# Reading the RepC surface, one edit at a time

The patch of target at stake here is a mixed one. Helices supply greasy side chains alongside positive charges, and two loops run beside them, one near the start of the chain and one between helices. A good binder has to satisfy both characters at once.

The target is RepC, a replication initiation protein from Acetobacteraceae, possibly a single domain of it. The binder is an antibody Fv, with a heavy chain (HC) and a light chain (LC). Every structure here is computed, and every effect on binding is a computational call based on how a structure prediction model rates the interface; nothing is measured.

Target sequence: MTLTSPLRGFKAGPNFLLQLVPDLRDLCASSRPHEAELIEAVEMLTGSLGISSHAWRQACNVMGRYEAAVAVCVISAKSRKGKVRSAGGLLRAMIERHLDGTLALDRTLYGLASDLSTDRTYH

Starting binder, HC then LC: VH: QVQLVESGGVVVQPGGSLRLSCAASGFTFSDKYMHWVRQAPGKGLEWVSLIIPDGAGTHYSDSVKGRFTISRDNSKNSLYLQMNSLRTEDTALYYCAKESRSDDVLGPPDAWGQGTLVTVSS VL: QSVLTQPPSASGTPGQRVTISCSGSSANIGSRAVNWYQHLPGTAPKLLIYSNNKRPSGVPDRFSGSKSGTSASLAISGLQSEDEADYYCAAYDSNYRTVFGGGTKLTVL

Computed backbone of the complex, before any changes:
Amino acid sequence: MTLTSPLRGFKAGPNFLLQLVPDLRDLCASSRPHEAELIEAVEMLTGSLGISSHAWRQACNVMGRYEAAVAVCVISAKSRKGKVRSAGGLLRAMIERHLDGTLALDRTLYGLASDLSTDRTYH
Amino acid sequence: QVQLVESGGVVVQPGGSLRLSCAASGFTFSDKYMHWVRQAPGKGLEWVSLIIPDGAGTHYSDSVKGRFTISRDNSKNSLYLQMNSLRTEDTALYYCAKESRSDDVLGPPDAWGQGTLVTVSS
Amino acid sequence: QSVLTQPPSASGTPGQRVTISCSGSSANIGSRAVNWYQHLPGTAPKLLIYSNNKRPSGVPDRFSGSKSGTSASLAISGLQSEDEADYYCAAYDSNYRTVFGGGTKLTVL
Repeated sequence: MTLTSPLRGFKAGPNFLLQLVPDLRDLCASSRPHEAELIEAVEMLTGSLGISSHAWRQACNVMGRYEAAVAVCVISAKSRKGKVRSAGGLLRAMIERHLDGTLALDRTLYGLASDLSTDRTYH
Repeated sequence: QVQLVESGGVVVQPGGSLRLSCAASGFTFSDKYMHWVRQAPGKGLEWVSLIIPDGAGTHYSDSVKGRFTISRDNSKNSLYLQMNSLRTEDTALYYCAKESRSDDVLGPPDAWGQGTLVTVSS
Repeated sequence: QSVLTQPPSASGTPGQRVTISCSGSSANIGSRAVNWYQHLPGTAPKLLIYSNNKRPSGVPDRFSGSKSGTSASLAISGLQSEDEADYYCAAYDSNYRTVFGGGTKLTVL
């Protein structure tokens, strides 16, 4: 089965994800982690978000491992803004949207990227 | 009462240039992915281009890539299509359309204008 | 040539059920939701079905959509004279492009 990327070409590289979710820095051994190390750090982050191991593995199987990591980072960022009732519930909803062909994380990521730029501008 | 009103369609010679505009009202324009779609006489709908909410990302059909440029001015609630190196096969009614959603649910273009006619003829 | 394949025409009589097929690939319909548009020439296209099988507000329930594998179908039951129009299937592909079918001209006899 061919997995379709939910990012629609948004470039969510490791440096962007570390800016988006600063807590990941403490979960990485490297100062410049590559994708595999970042995925492992995000897997550890799922515990603090209340996301079950089953939901995480399902997201990885459905979306791909890096795309699942990006999804969890989005959930983390939204949670800090008080916009998430249940992190596990939102991840399961994202899995369902991916399976029916309607997931588009790029919209949320562009909004989050804009917020990071605005913060830098003022600082 | 979403409204999209295209303008700027005229008769132009092959090799010429033309800029189309689309005025938007009745929704938060700056949140929406916007599209251009065209229909040549007697033909079906053909997607032309897409632009993301902040204008930084653009996508084009292979038939127009390198010749057309989509842009937006969120302060004026306006979408644009700059069309260069026009060919007779670019003759079409050009529609502007908005996507239905601004969240992580992918929605199709759900509101369209009535179109503006571009005729490329020598 | 359109990326999605539709029959160029279809016809039916009032009250009849007609279906319009749409065939794509794993790069579009196989992985992305299918949408349908009704288009009366001289007017804006109207979204008829989204997310494979959902109707926007104001679209009668005699219009229904379905998807299986890389194919989709629009069904119109209780056919009416005002249903005479062009019908297009559409989907996003993996490269952010919207791809359309070639359109089906429905004639109500």

Residues are numbered sequentially along each chain. On the target, L90, M94 and L103 are greasy, R8, K78, R97 and R107 are positive, D100 and D106 are negative, and Y110 offers an aromatic ring.

## HC loops and the helical face

The starting design has no placement on the target that the model trusts, so its contacts can't be read. The first mutant carries HC Y33L in the first HC loop and HC D103E in the third. What does this pair do to binding? It is predicted to weaken it. The mutant has no trustworthy placement either, so contacts can't explain the drop. The starting design stays the best so far.

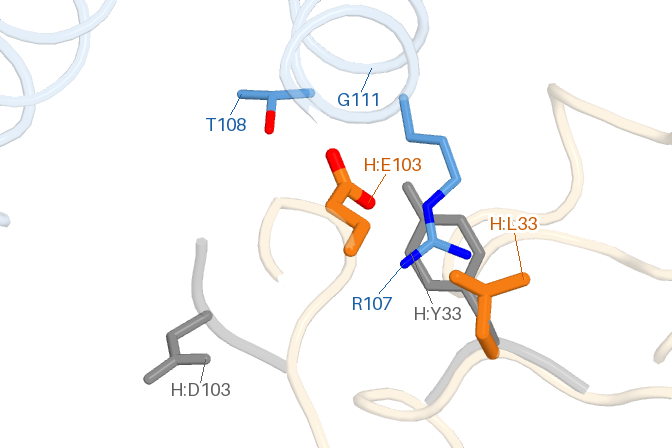
HC Y33L and D103E, with the old binder laid onto the new pose, near target R107, T108 and G111; old side chains are gray, new ones orange and target residues blue. Dashes in these pictures mark polar contacts in a single prediction; the description keeps to bonds found in a majority of the models.

The next mutant returns to the starting design and makes three edits: HC I52W in the second loop, HC D104F in the third, and LC R32F in the first LC loop. What the old residues touched is again unknown. Is this trio deleterious to binding of the target? No; it is predicted to be hugely advantageous. A confident interface appears, with HC W52 against target Y110, HC F104 against L90, M94 and L103, and LC F32 against R8. The backbone of HC F104 also hydrogen-bonds with the backbone of A104. Swapping a charged aspartate for a greasy ring probably suits that nonpolar patch, though the three edits can't be credited separately. This mutant becomes the best design so far.

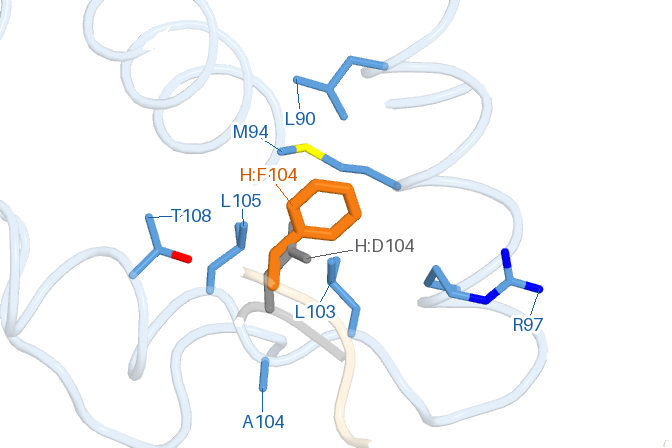
HC D104F near target L90, M94, R97, L103, A104, L105 and T108.

Now HC F104D puts the aspartate back, and HC L106P comes with it. L106 sits two residues along, where it touches target T102, A104 and R107 and shares a backbone-to-backbone hydrogen bond with T102. True or false: the pair makes the binder a weaker binder of the target? True, and by a large margin, according to the prediction. The confident placement disappears. A charge facing greasy residues and a proline, which limits backbone hydrogen bonding, are both plausible culprits. The mutant is dropped.

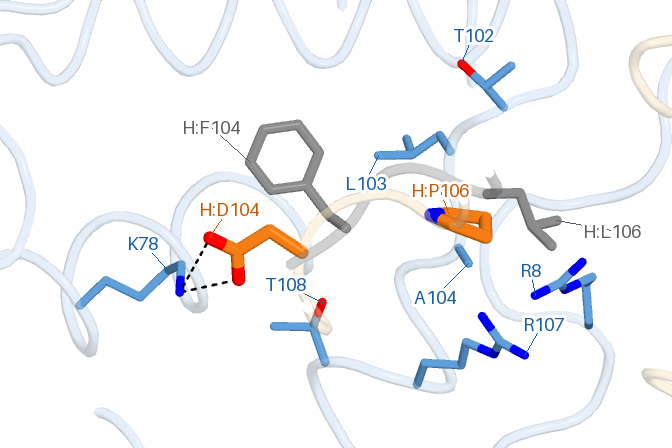
HC F104D and L106P near target R8, K78, T102, L103, A104, R107 and T108.

## Where the two chains meet the target loops

HC L106R and LC Y96R each bring in an arginine. HC L106 has the contacts just described, while LC Y96, in the third LC loop, lies against target R8. I'm worried this pair might wreck binding. Should I be? Yes, binding is predicted to worsen greatly, and no reliable placement survives. The likely problem is charge, since the target already has R8 and R107 here. The best design so far doesn't change.

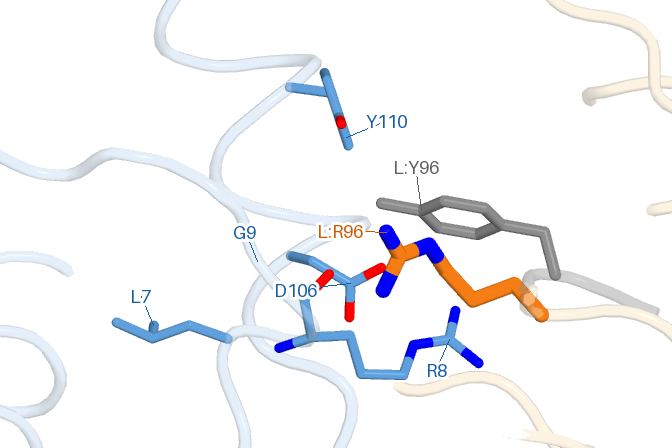
LC Y96R, laid onto the earlier design's pose, near target L7, R8, G9, D106 and Y110.

HC W52F trades one aromatic ring for a smaller one, at the residue that rests on target Y110. What does it do to binding? Nothing notable; the modelled binding holds steady. F52 still meets Y110, although the backbone hydrogen bond from HC D103 to T108 is lost. Either ring seems able to cover the tyrosine. W52 stays in the best design so far.

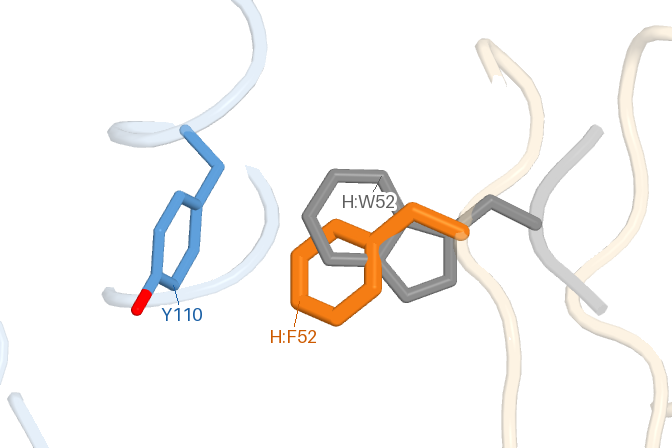
HC W52F near target Y110.

The next mutant trims three side chains: HC F104I, LC S31A and LC F32L. F104 covers L90, M94 and L103, S31 only grazes L3, T4 and G101, and F32 lies against R8. Is the trio deleterious? No, it is predicted to be neutral. I104 now meets M94 and T108 and keeps the backbone bond with A104. L32 shifts to G101, A31 still grazes T4 and G101, and LC Y96 gains contact with D106. Isoleucine is smaller but still greasy, which may be why it is tolerated. The edits aren't carried forward.

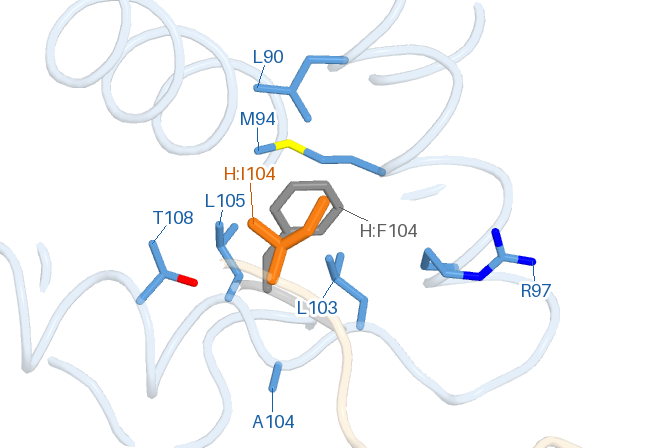
HC F104I near target L90, M94, R97, L103, A104, L105 and T108.

## The rim of HC loop 2 and the tip of LC loop 1

HC G57M fills a spot in the second HC loop where glycine, having no side chain, makes no lasting contact with the target. True or false: it makes the binder a weaker binder? False; it is predicted to become a stronger one. M57 lies against target Y110, HC W52 now reaches R107 as well, and the LC Y96 side chain hydrogen-bonds to the backbone of G9. The likely gain is the extra greasy surface beside the tyrosine. As a single edit, G57M earns the credit, and its mutant is the new best design so far.

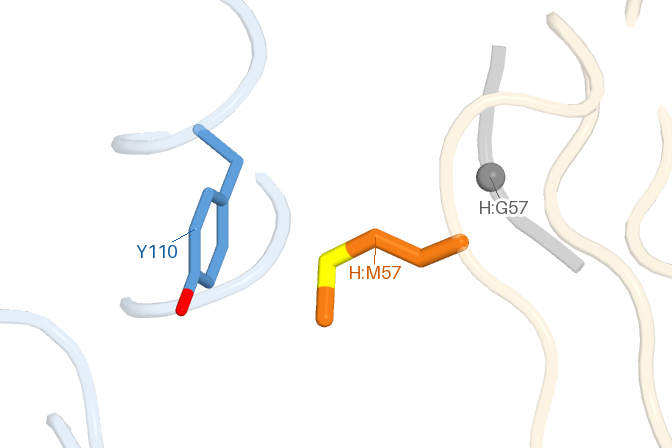
HC G57M near target Y110.

Two edits now remove side chains: HC R101G and LC S31G. HC R101 has no steady partner on the target, whereas LC S31 now rests on T4 and hydrogen-bonds to both its side chain and its backbone. I'm worried this might wreck binding. Should I be? No, the pair is predicted to enhance it. Yet G101 makes no steady contact either, and G31 only grazes T4 and G101 of the target. The contacts don't explain the gain, and nothing shows which edit matters. Both are kept, in the new best design so far.

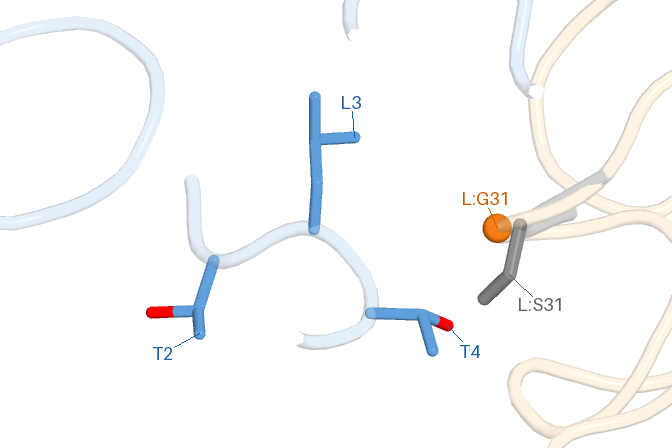
LC S31G near target T2, L3 and T4.

## The core of HC loop 3

Here HC F104D and L106P return together, joined by HC Y33F. Y33 lies against target R107, F104 now also reaches R97 along with L90, M94 and L103, and L106 keeps its earlier contacts. What do the three do to binding? They are predicted to weaken it severely, and the confident placement is lost again. The charge at 104 and the proline at 106 remain the likely suspects, still unseparated. The mutant is set aside.

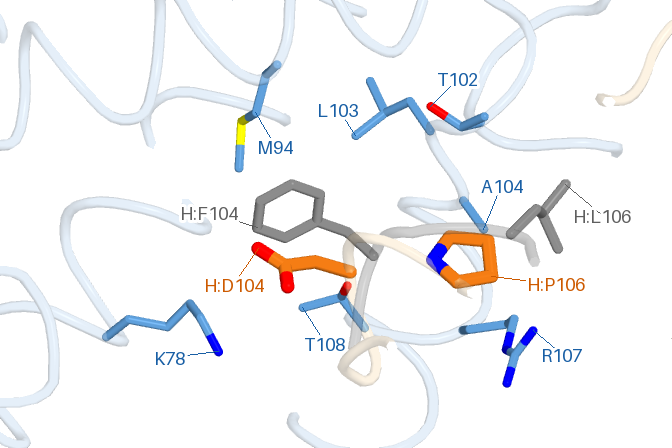
HC F104D and L106P near target K78, M94, T102, L103, A104, R107 and T108.

Proline also appears at HC 106 with F104 left alone: the edits are HC W52I, M57G and L106P. W52 touches target R107 and Y110, M57 touches Y110, and L106 is anchored at T102, A104 and R107. Is this set deleterious to binding? Yes, strongly so by prediction. The binder shifts on the target. I52 moves to G111, G57 only grazes it, and P106 keeps A104 alone, without the backbone bond to T102. HC D103 loses T108, and LC F32 loses T4 and R8. New contacts from HC T58 to S114, HC H59 to Y110 and LC Y96 to R107 don't make up for it. Losing greasy bulk in loop 2 may contribute, but the edits can't be untangled. The best design so far stands.

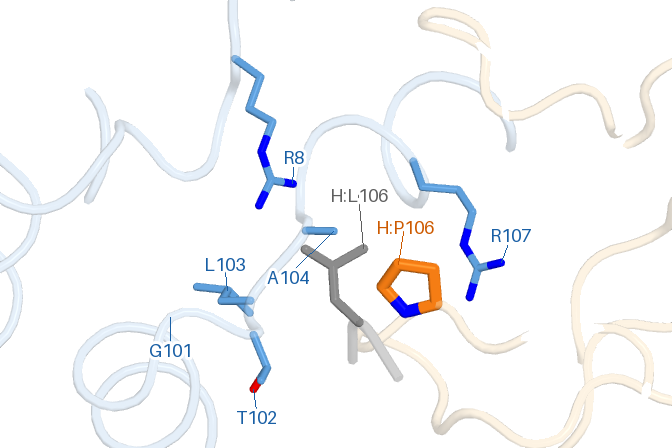
HC L106P near target R8, G101, T102, L103, A104 and R107.

The next trio is HC Y33D, HC L106Y and LC Y96Q. Y33 rests on target R107 and L106 holds its usual place, while LC Y96 touches R8 and hydrogen-bonds to D106 and the backbone of G9. True or false: these edits make a weaker binder? True, and the predicted loss is large. That happens even though D33 forms a salt bridge with R107 and Y106 gains R8 and a hydrogen bond to D106. Q96 keeps only R8, and the LC D93 backbone loses its hydrogen bond to R8. Replacing the aromatic ring at LC 96 may cost more than the new polar contacts return, but the trio hides each edit's share. It goes no further.

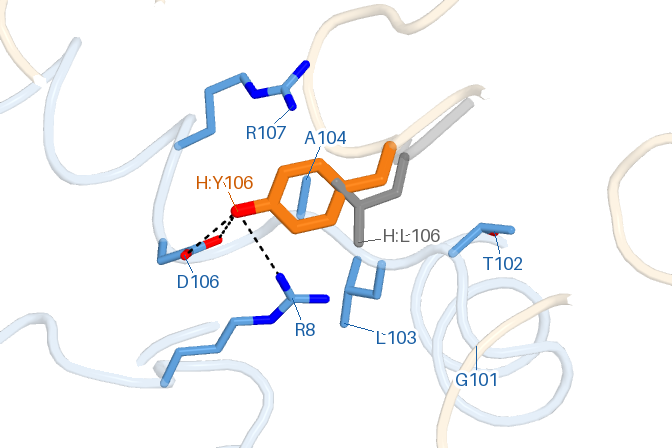
HC L106Y near target R8, G101, T102, L103, A104, D106 and R107.

HC L106R now comes alone, replacing the leucine that lies against T102, A104 and R107. I'm worried it might wreck binding. Should I be? Yes, binding is predicted to worsen, plainly though not drastically. R106 keeps its backbone bond with T102 and its contact with A104, but it sits near the like-charged R8. The salt bridge from HC E99 to R107 and the LC Y96 bond to G9 both go. Repulsion between positive charges is a reasonable explanation, and this time the loss belongs to a single edit. Leucine stays.

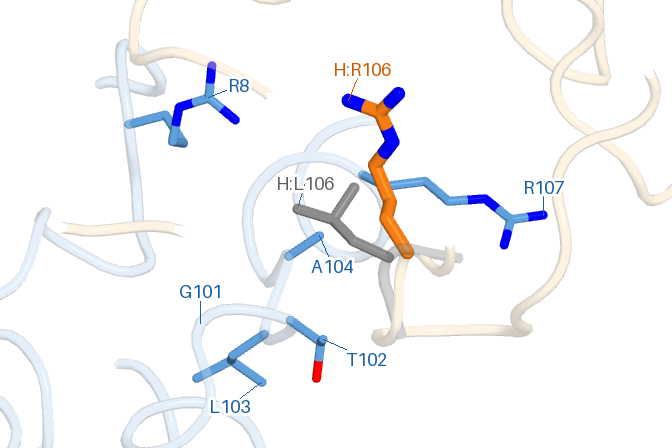
HC L106R near target R8, G101, T102, L103, A104 and R107.

## The acid at HC 103 and the LC flank

HC D103E lengthens an acid that forms a salt bridge with target K78 and a hydrogen bond to T108. With it come LC G31N, at a glycine grazing T4 and G101, and LC S51N, at a serine grazing T102. What do they do to binding? Together they are predicted to weaken it greatly. E103 still pairs with K78, but its bond to T108 now comes from the backbone. N31 hydrogen-bonds to T4 and N51 rests on T102, while HC F104 leaves L103 for V74 and T108. LC D93 and Y96 lose their bonds to R8 and G9. The longer acid may disturb its neighbors, but that is only a guess among three edits. None is kept.

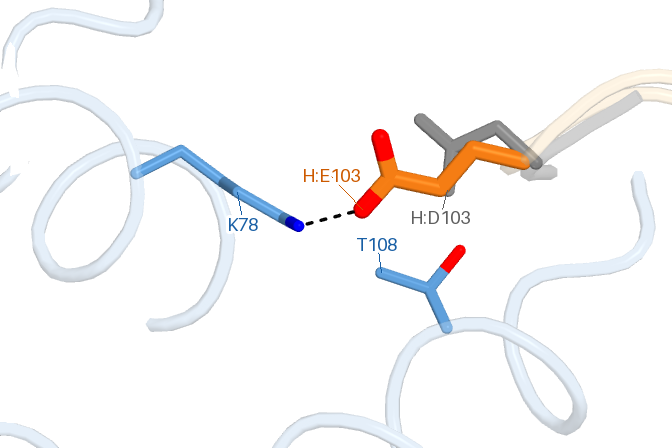
HC D103E near target K78 and T108.

Another three-part mutant combines HC Y33L, LC G31L and LC Y96R. Y33 touches R107, G31 grazes T4 and G101, and Y96 holds R8, G9 and D106. Is it deleterious? Yes, predicted binding is plainly weaker. L33 still meets R107 and L31 finds T2. R96 gains a salt bridge with D106 but crowds the like-charged R8 and gives up G9, while LC F32 loses T4 and D93 loses R8. The charge clash at R8 may outweigh the new salt bridge, though the edits arrive together. The best design so far is unchanged.

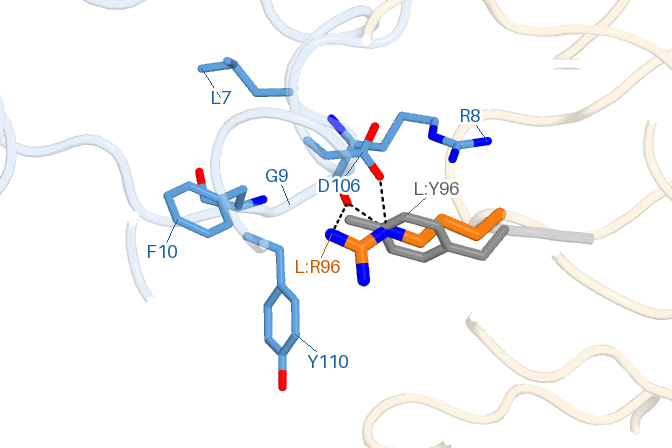
LC Y96R near target L7, R8, G9, F10, D106 and Y110.

HC Y33A cuts away the whole ring that lies against target R107. True or false: it makes the binder weaker? False; its predicted binding barely shifts. A33 hardly reaches R107, and contacts from HC M57 to Y110, HC L106 to A104 and LC D93 to R8 also drop out. The contacts alone would suggest a loss, so they don't explain the result. Y33 stays in place.

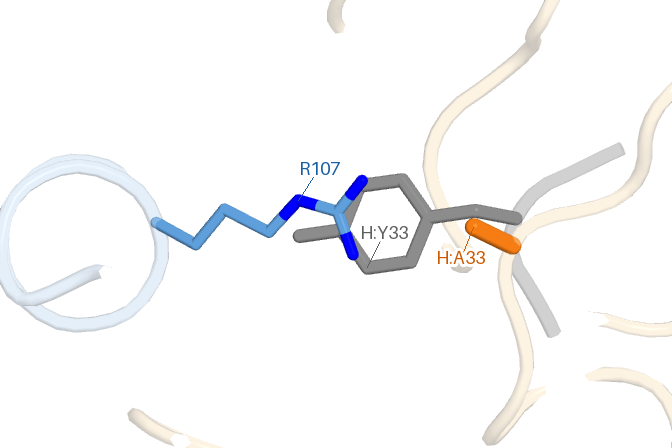
HC Y33A near target R107.

LC F32Y adds a hydroxyl to the ring resting on target T4 and R8. I'm worried it might wreck binding. Should I be? No, it seems to leave the modelled binding alone. Y32 touches the same two residues, so the aromatic ring they share probably does most of the work. F32 remains.

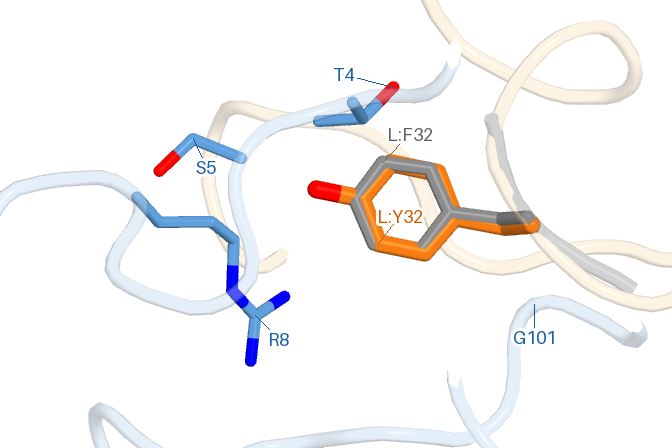
LC F32Y near target T4, S5, R8 and G101.

## The finished interface

The overall best is the mutant that gained HC R101G and LC S31G, on top of HC I52W, G57M and D104F and LC R32F. Its predicted binding is far stronger than the starting design's.

Final binder, HC then LC: VH: QVQLVESGGVVVQPGGSLRLSCAASGFTFSDKYMHWVRQAPGKGLEWVSLIWPDGAMTHYSDSVKGRFTISRDNSKNSLYLQMNSLRTEDTALYYCAKESGSDFVLGPPDAWGQGTLVTVSS VL: QSVLTQPPSASGTPGQRVTISCSGSSANIGGFAVNWYQHLPGTAPKLLIYSNNKRPSGVPDRFSGSKSGTSASLAISGLQSEDEADYYCAAYDSNYRTVFGGGTKLTVL

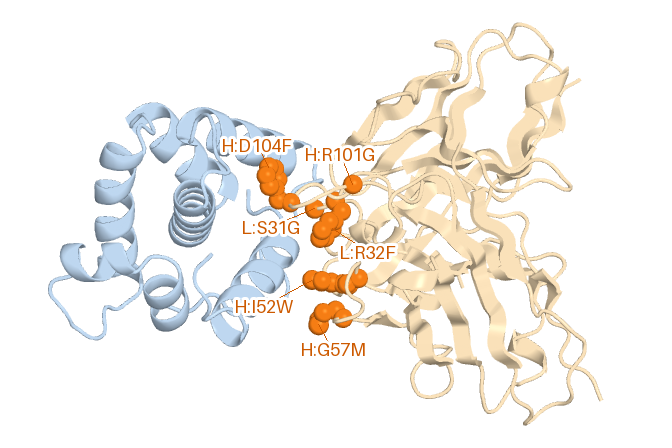
The whole final complex, with the target in pale blue, the binder in pale orange and the side chains that differ from the start as orange spheres.

## What this target wants from a binder

The predictions favor a greasy center in HC loop 3. At HC 104, phenylalanine suits the patch around L90, M94 and L103, and isoleucine seems tolerated. Aspartate there looks risky, though it was only put back alongside proline at 106. HC 106 favors leucine: arginine alone weakens predicted binding, and proline appears only in mutants that fare far worse.

Target Y110 favors broad, greasy cover. Tryptophan and phenylalanine do equally well at HC 52, and methionine at HC 57 clearly beats glycine in the starting loop. HC 33 is forgiving, since alanine alone changes little.

Charge needs care. An acid at HC 103 can pair with K78, and the shorter aspartate is the safer choice, because glutamate appears only in weaker mutants, always in company. HC E99 pairs with R107 but was never edited. Extra positive charge near R8 and R107 is best avoided.

On the LC side, the predictions favor tyrosine at 96, which reaches R8, G9 and D106; arginine and glutamine there appear only in weaker combinations. An aromatic ring at LC 32 serves well, with or without a hydroxyl. Glycine at LC 31 belongs to the best design, but its own contribution remains unproven.